User: What is the target, and where does this nanobody sit on it?

Target: MKHTKFENLDVKREYYKFPKKMQTKMLELREIIFEVANNNKNIGKISETLKWGEPTYQANQSKTGSPIKINYKQEMGTNFSMYVMSSTDLIETFKKNYPKTFYYTGTREVIINSNKKIPRKEIYHCIELALTYKFKETSKKKK

Starting nanobody: EVQLVESGGGLVQAGGSLRLSCVASGIDVRNSLLAWYRQPPGNERDWVATIDPFGTSYADSVKGRFTVSRDNAKNTLYLQMNSLEPEDTATYYCWDYKNKIWGQGTLVTVSS

Computed backbone of the complex, before any changes:
Amino acid sequence: MKHTKFENLDVKREYYKFPKKMQTKMLELREIIFEVANNNKNIGKISETLKWGEPTYQANQSKTGSPIKINYKQEMGTNFSMYVMSSTDLIETFKKNYPKTFYYTGTREVIINSNKKIPRKEIYHCIELALTYKFKETSKKKK
Amino acid sequence: EVQLVESGGGLVQAGGSLRLSCVASGIDVRNSLLAWYRQPPGNERDWVATIDPFGTSYADSVKGRFTVSRDNAKNTLYLQMNSLEPEDTATYYCWDYKNKIWGQGTLVTVSS
Repeated sequence: MKHTKFENLDVKREYYKFPKKMQTKMLELREIIFEVANNNKNIGKISETLKWGEPTYQANQSKTGSPIKINYKQEMGTNFSMYVMSSTDLIETFKKNYPKTFYYTGTREVIINSNKKIPRKEIYHCIELALTYKFKETSKKKK
Repeated sequence: EVQLVESGGGLVQAGGSLRLSCVASGIDVRNSLLAWYRQPPGNERDWVATIDPFGTSYADSVKGRFTVSRDNAKNTLYLQMNSLEPEDTATYYCWDYKNKIWGQGTLVTVSS
């Protein structure tokens, strides 16, 4: 599988700490994030960093869009997660569009099972919605 | 209201077996992401096993000895513990990931 080069080596090291089965699926999700950004001029270049040790993806220099985080924890078993900002209504939007495709918890988490094929069309749309999210006037200068 | 109630703990000799139960209310165990944790005396809670609609997963320390399962008709999660060792002595808890709810726990003591 072809991978977008890691410009942030700390993020690369974090991905390679995950169990191999998770690593493969989590890297696949990472590639879809870059694909969404490459295909949508309103998103621009993706910034890839660690936030609290977690791979985090944000539209570069944009004041719009939710960051996306990807993470795995041992208690999730065969599942890993994509996170969006809790201050958005994105999870409710995802549930409305794809009520049976993913497992959702709280206001920020989409749970993805590593034993299943990633539903590419559905996750692509969710990522695009997150990265193009328009905050209401209550979002101000500080993040 | 979501509640989880563990039972089945007790004193067992090393090499023995024990089955723990976690009766759920307010959720449907068939469609839930549920886990067993354990807290050895004087230590933090450690993850033991996870079950969801798609499969199960186990901590390395219990793999091959413990089996998590569910009975959808009784809305109950089980932990079958075989080949018990003194290191398995702990209070065992069930956990509902979605609602962030713990049960009250059931004590397992494994004597040598």

Reply: It is a DUF1801 domain-containing protein from a Nanoarchaeales archaeon. The site includes its helical Gln74 to Met76, strand residues such as Asn79, Tyr103, Glu109 and Ile111, and neighboring loops. All structures and binding effects here are computed, not measured. Numbering runs sequentially along each chain, without an antibody scheme.

User: What does the binder substitution Ser32Ala do?

Reply: Predicted affinity increases. In CDR1, Ser32 only grazes target Tyr103, and alanine makes no lasting contact. Elsewhere, binder Phe54 and Lys100 now rest against target Asn115 and Thr105, so the benefit may be indirect. This mutant becomes the working design.

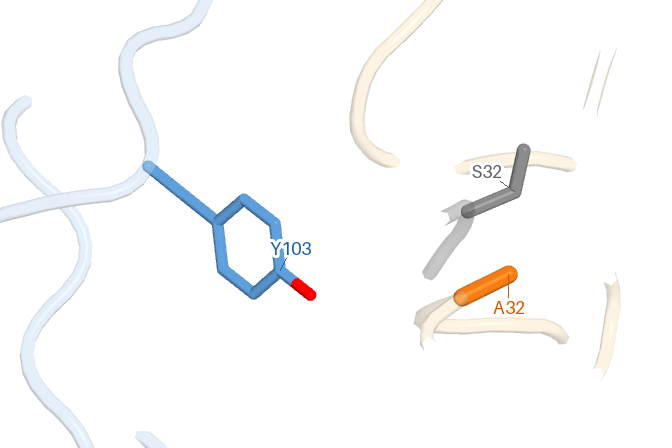
Ser32Ala beside target Tyr103, with the old side chain gray, the new one orange and target residues blue. The close-ups each come from a single predicted structure, whose polar contacts are dashed; only those that persist from model to model count as bonds in the text.

User: And Tyr97Arg/Lys98Leu, in CDR3?

Reply: It brings a large predicted gain. In the working design, Tyr97 hydrogen-bonds to the backbone of target Glu75. Arginine, long and positive, instead forms a salt bridge with target Glu109, hydrogen-bonds to Ser81 and lies against Met76 and Ile111. Leu98 keeps lysine's contact with target Tyr103, and both new residues bond through their backbones to Thr105. Their separate contributions are unclear, and both carry forward.

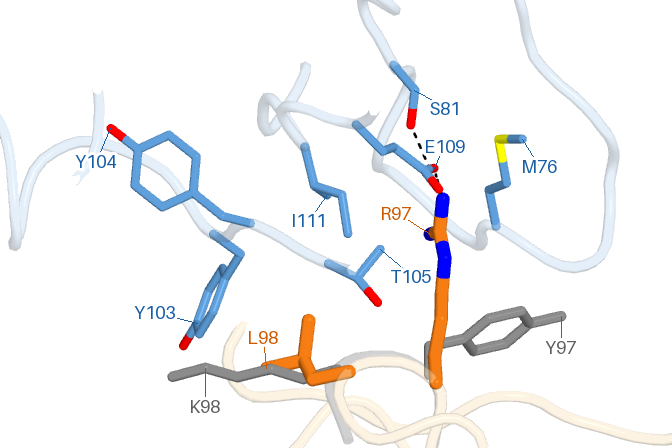
Tyr97Arg/Lys98Leu with target Met76, Ser81, Tyr103, Thr105, Glu109 and Ile111.

User: What about Asp52Tyr, in CDR2?

Reply: Predicted affinity decreases sharply. Aspartate's hydrogen bond to target Asn79 disappears, tyrosine reaches the target backbone from Glu75 to Gly77, and the binder shifts. The ring is probably too bulky for the original arrangement, so Asp52 stays.

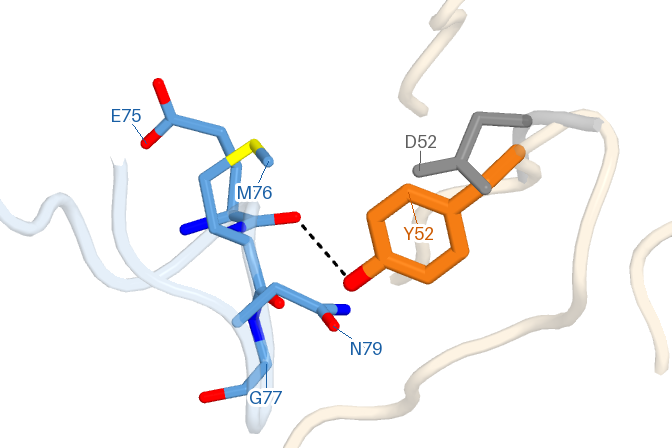
Asp52Tyr with target Glu75, Met76, Gly77 and Asn79, the old binder overlaid on the new pose.

User: How does Asn31Arg/Leu98Lys fare?

Reply: It is much less likely to bind, by the model. Arg31 in CDR1 preserves the backbone bond to target Tyr103, but Lys98 loses leucine's packing on that ring. A charge may suit this spot poorly, though either substitution could be responsible. Neither is kept.

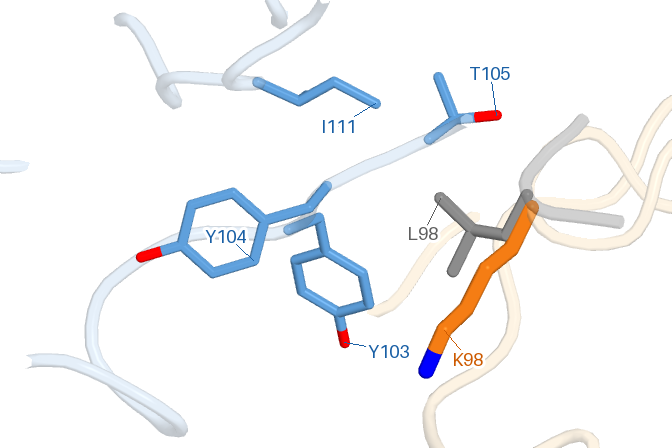
Leu98Lys with target Tyr103, Tyr104, Thr105 and Ile111.

User: What happens with Phe54Asn, in CDR2?

Reply: Predicted affinity is essentially unchanged. Phenylalanine lies against target Tyr103, Asn113 and Lys116; asparagine retains Asn113 and adds a backbone bond to Asn115. The ring seems dispensable, but the working design stands.

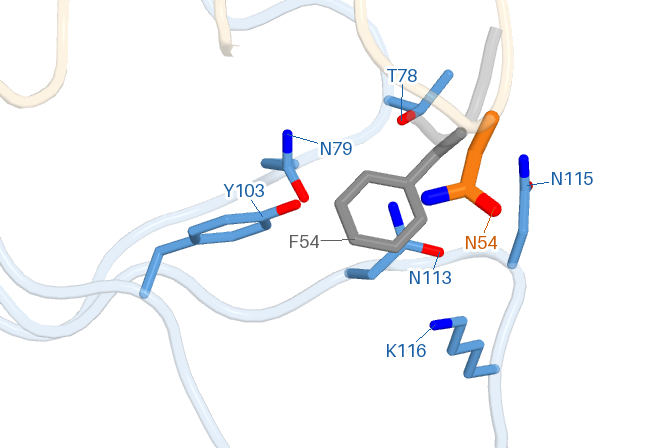
Phe54Asn with target Tyr103, Asn113, Asn115 and Lys116.

User: And Phe54Thr/Ser57Asn?

Reply: This pair gives a predicted gain. Threonine trades the ring's packing on target Tyr103 and Lys116 for hydrogen bonds to Thr78, Asn113 and Asn115. Also in CDR2, Ser57 only skims the target, whereas asparagine bonds to its Tyr72 and Gln74 backbone. Binder Asp52 additionally engages target Thr78. Compact polar groups appear to match this polar surface, and both join the working design.

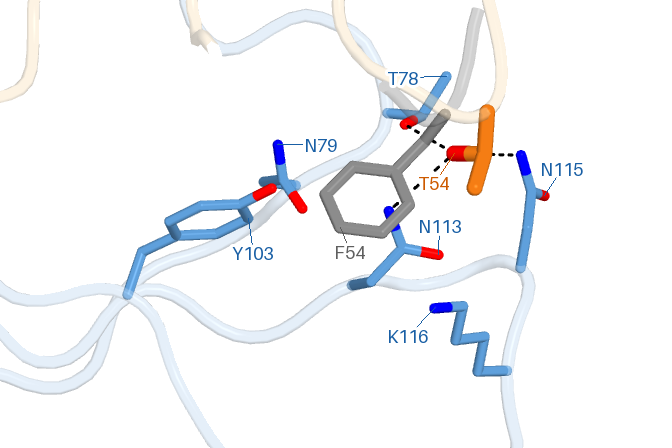
Phe54Thr with target Thr78, Tyr103, Asn113, Asn115 and Lys116.

User: What does Asp52Gly/Thr56Phe do?

Reply: The predicted loss is large. Glycine has no side chain to replace aspartate's bonds to target Thr78 and Asn79, while Phe56, like threonine, merely brushes Thr78. The missing bonds are the likelier cause, and the pair is dropped.

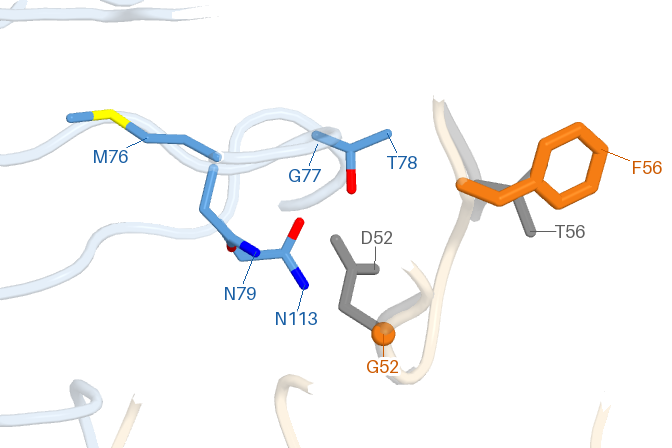
Asp52Gly/Thr56Phe with target Gly77, Thr78, Asn79 and Asn113.

User: How about Asp52Asn/Asn57Tyr?

Reply: By the model, this mutant is far less likely to bind. Asn52 resembles aspartate in size yet keeps none of its hydrogen bonds. Tyr57 leans on target Gly77 and Thr78, giving up asparagine's bonds to Tyr72 and Gln74. Either change could matter, and neither carries forward.

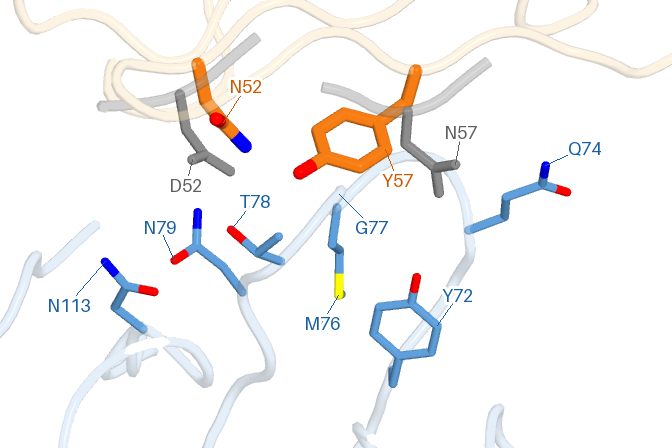
Asp52Asn/Asn57Tyr with target Tyr72, Gln74, Gly77, Thr78 and Asn79.

User: What about Arg97Ser/Leu98Tyr?

Reply: Predicted affinity decreases greatly. Short, neutral serine loses arginine's salt bridge to target Glu109 and its other firm contacts. Tyr98 covers target Tyr103 and Ile111 but lacks leucine's backbone bond to Thr105. The extra packing apparently cannot compensate, so the working design remains.

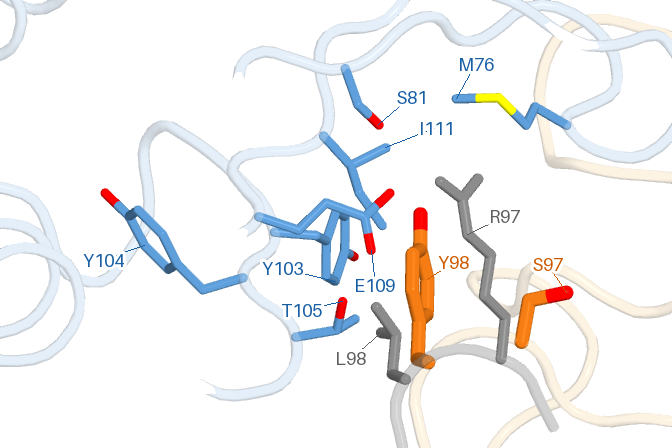
Arg97Ser/Leu98Tyr with target Ser81, Tyr103, Thr105, Glu109 and Ile111.

User: And Asp52Ser/Thr54Phe?

Reply: It produces a large predicted loss and is set aside. Ser52 makes no stable contact, and Phe54 exchanges threonine's hydrogen bonds for packing on target Asn79, Tyr103 and Ile111. Both CDR2 links to target Thr78 vanish, which plausibly contributes.

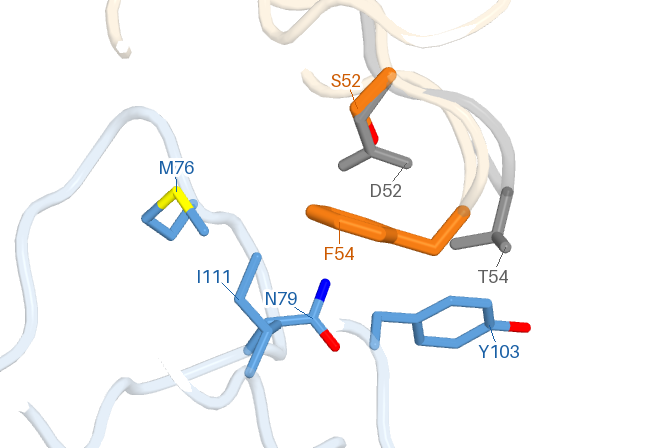
Asp52Ser/Thr54Phe with target Asn79, Tyr103 and Ile111, the old binder overlaid on the new pose.

User: How does Asn31Arg/Leu98Phe compare?

Reply: Predicted affinity decreases steeply. Both positions retain their contacts, and Phe98 adds target Tyr104. However, binder Arg97 loses its hold on target Thr105 and Ile111. The larger ring may disturb its neighbor, although Arg31 could share the blame. Both are discarded.

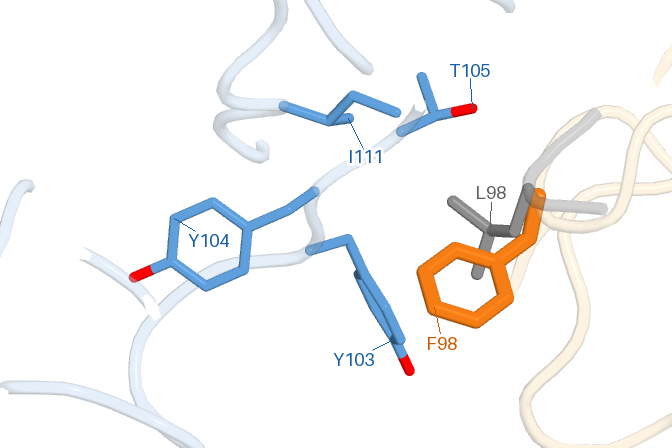
Leu98Phe with target Tyr103, Tyr104, Thr105 and Ile111.

User: What does Arg97Gly do?

Reply: Binding becomes much less likely, by the model. Glycine loses the bonds to target Glu109, Ser81 and Thr105 and hardly reaches Met76 or Ile111. Binder Asn31 and Leu33 also leave target Tyr103. This single substitution suggests that arginine anchors the interface, and Arg97 stays.

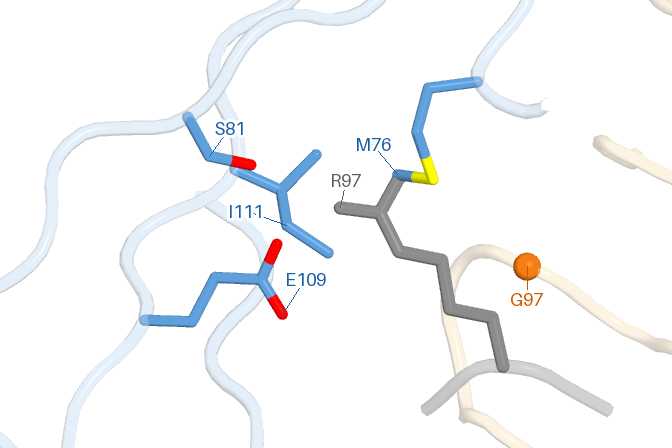
Arg97Gly with target Met76, Ser81, Glu109 and Ile111.

User: What about Leu33Ile/Leu98Met?

Reply: There is a predicted loss. Ile33 in CDR1 still sits against target Tyr103 and Ile111, and Met98 preserves leucine's contacts with Tyr103 and Thr105. The contacts do not explain the result. Both leucines remain.

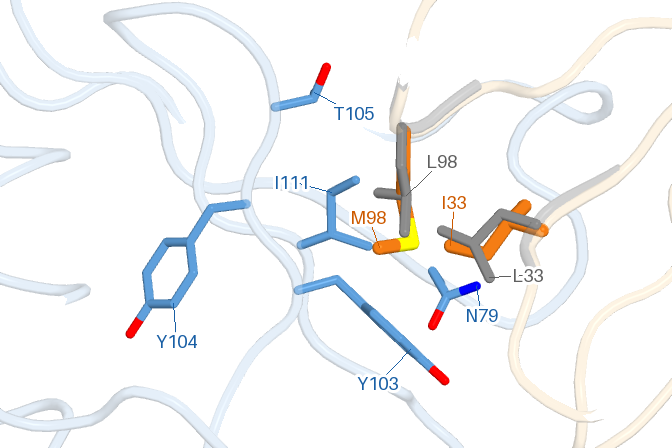
Leu33Ile/Leu98Met with target Tyr103, Thr105 and Ile111.

User: And Asp52Ile/Leu98Lys?

Reply: Predicted affinity decreases substantially. Nonpolar isoleucine cannot reproduce aspartate's bonds to target Thr78 and Asn79, and Lys98 loses both the Tyr103 packing and the Thr105 bond. The binder shifts, perhaps because two footholds weaken together. Neither substitution is retained.

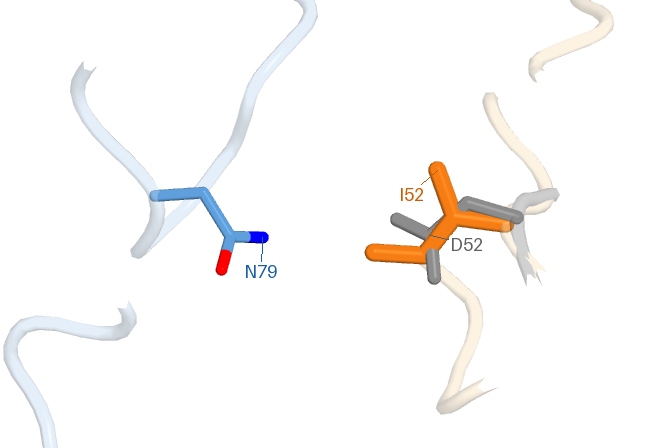
Asp52Ile with target Asn79, the old binder overlaid on the new pose.

User: What happens with Asn57Ser/Leu98Phe?

Reply: This mutant is far less likely to bind, by the model. Ser57 keeps the bond to target Gln74 but loses Tyr72. Phe98 adds packing on target Ile111, while binder Leu33 loses both Ile111 and Tyr103, hinting at crowding. The causes cannot be separated, and the working design holds.

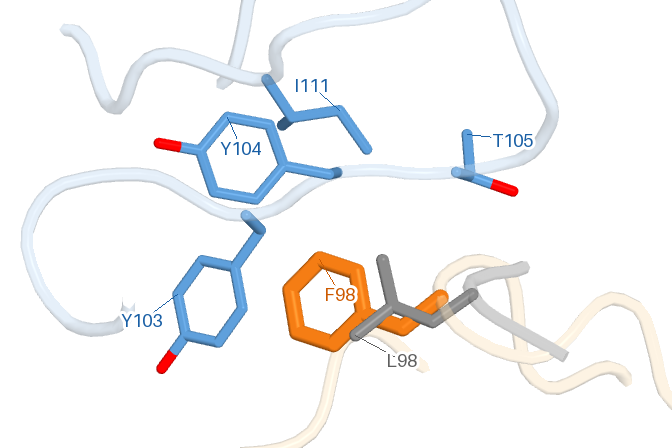
Leu98Phe with target Tyr103, Tyr104, Thr105 and Ile111.

User: How about Gly55Gln/Lys100Tyr?

Reply: A large predicted loss follows. In CDR2, where glycine only grazes target Thr78, glutamine packs against it and bonds to Asn115, but binder Asp52 loses part of its grip on Thr78. Tyr100 in CDR3, like lysine, makes only glancing contact. Glutamine may disturb the loop, though it is not tested alone. The pair is dropped.

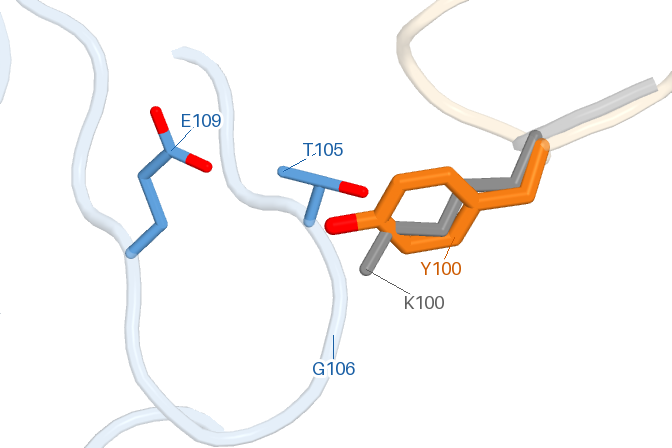
Lys100Tyr with target Thr105, Gly106 and Glu109.

User: Which design is best overall?

Reply: The one carrying Ser32Ala/Phe54Thr/Ser57Asn/Tyr97Arg/Lys98Leu, with a large predicted gain over the start and a confidently modelled interface.

Final nanobody: EVQLVESGGGLVQAGGSLRLSCVASGIDVRNALLAWYRQPPGNERDWVATIDPTGTNYADSVKGRFTVSRDNAKNTLYLQMNSLEPEDTATYYCWDRLNKIWGQGTLVTVSS

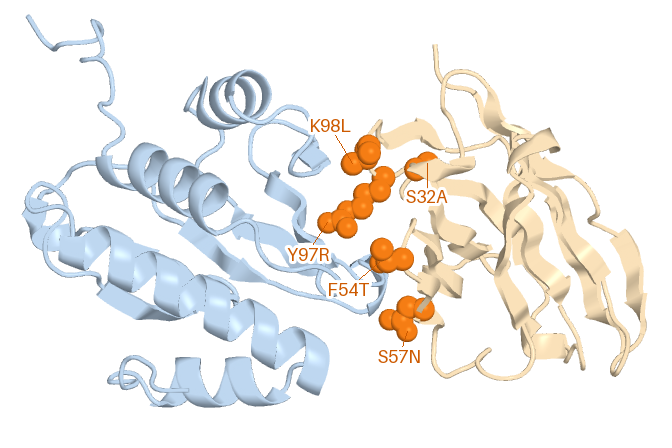
The final complex, with the target pale blue, the binder pale orange and side chains that differ from the start as orange spheres.

User: What does this target want from a binder?

Reply: The predictions favor a long, positive arginine at binder position 97, reaching target Glu109 and Ser81 across Met76 and Ile111. They favor leucines at 33 and 98 against target Tyr103, with little side-chain bulk at 32. In CDR2 they favor compact hydrogen-bonding residues: Asp52 for target Thr78 and Asn79, Thr54 for Thr78, Asn113 and Asn115, and Asn57 for Tyr72 and Gln74. Binder Trp47 and Thr50 meet the target helix and Asn31 bonds through its backbone to Tyr103, but their individual importance is untested.

The predictions argue against replacing Asp52 or shortening Arg97, each supported by a single substitution. They also disfavor lysine or aromatic rings at 98, though that evidence comes only from paired changes.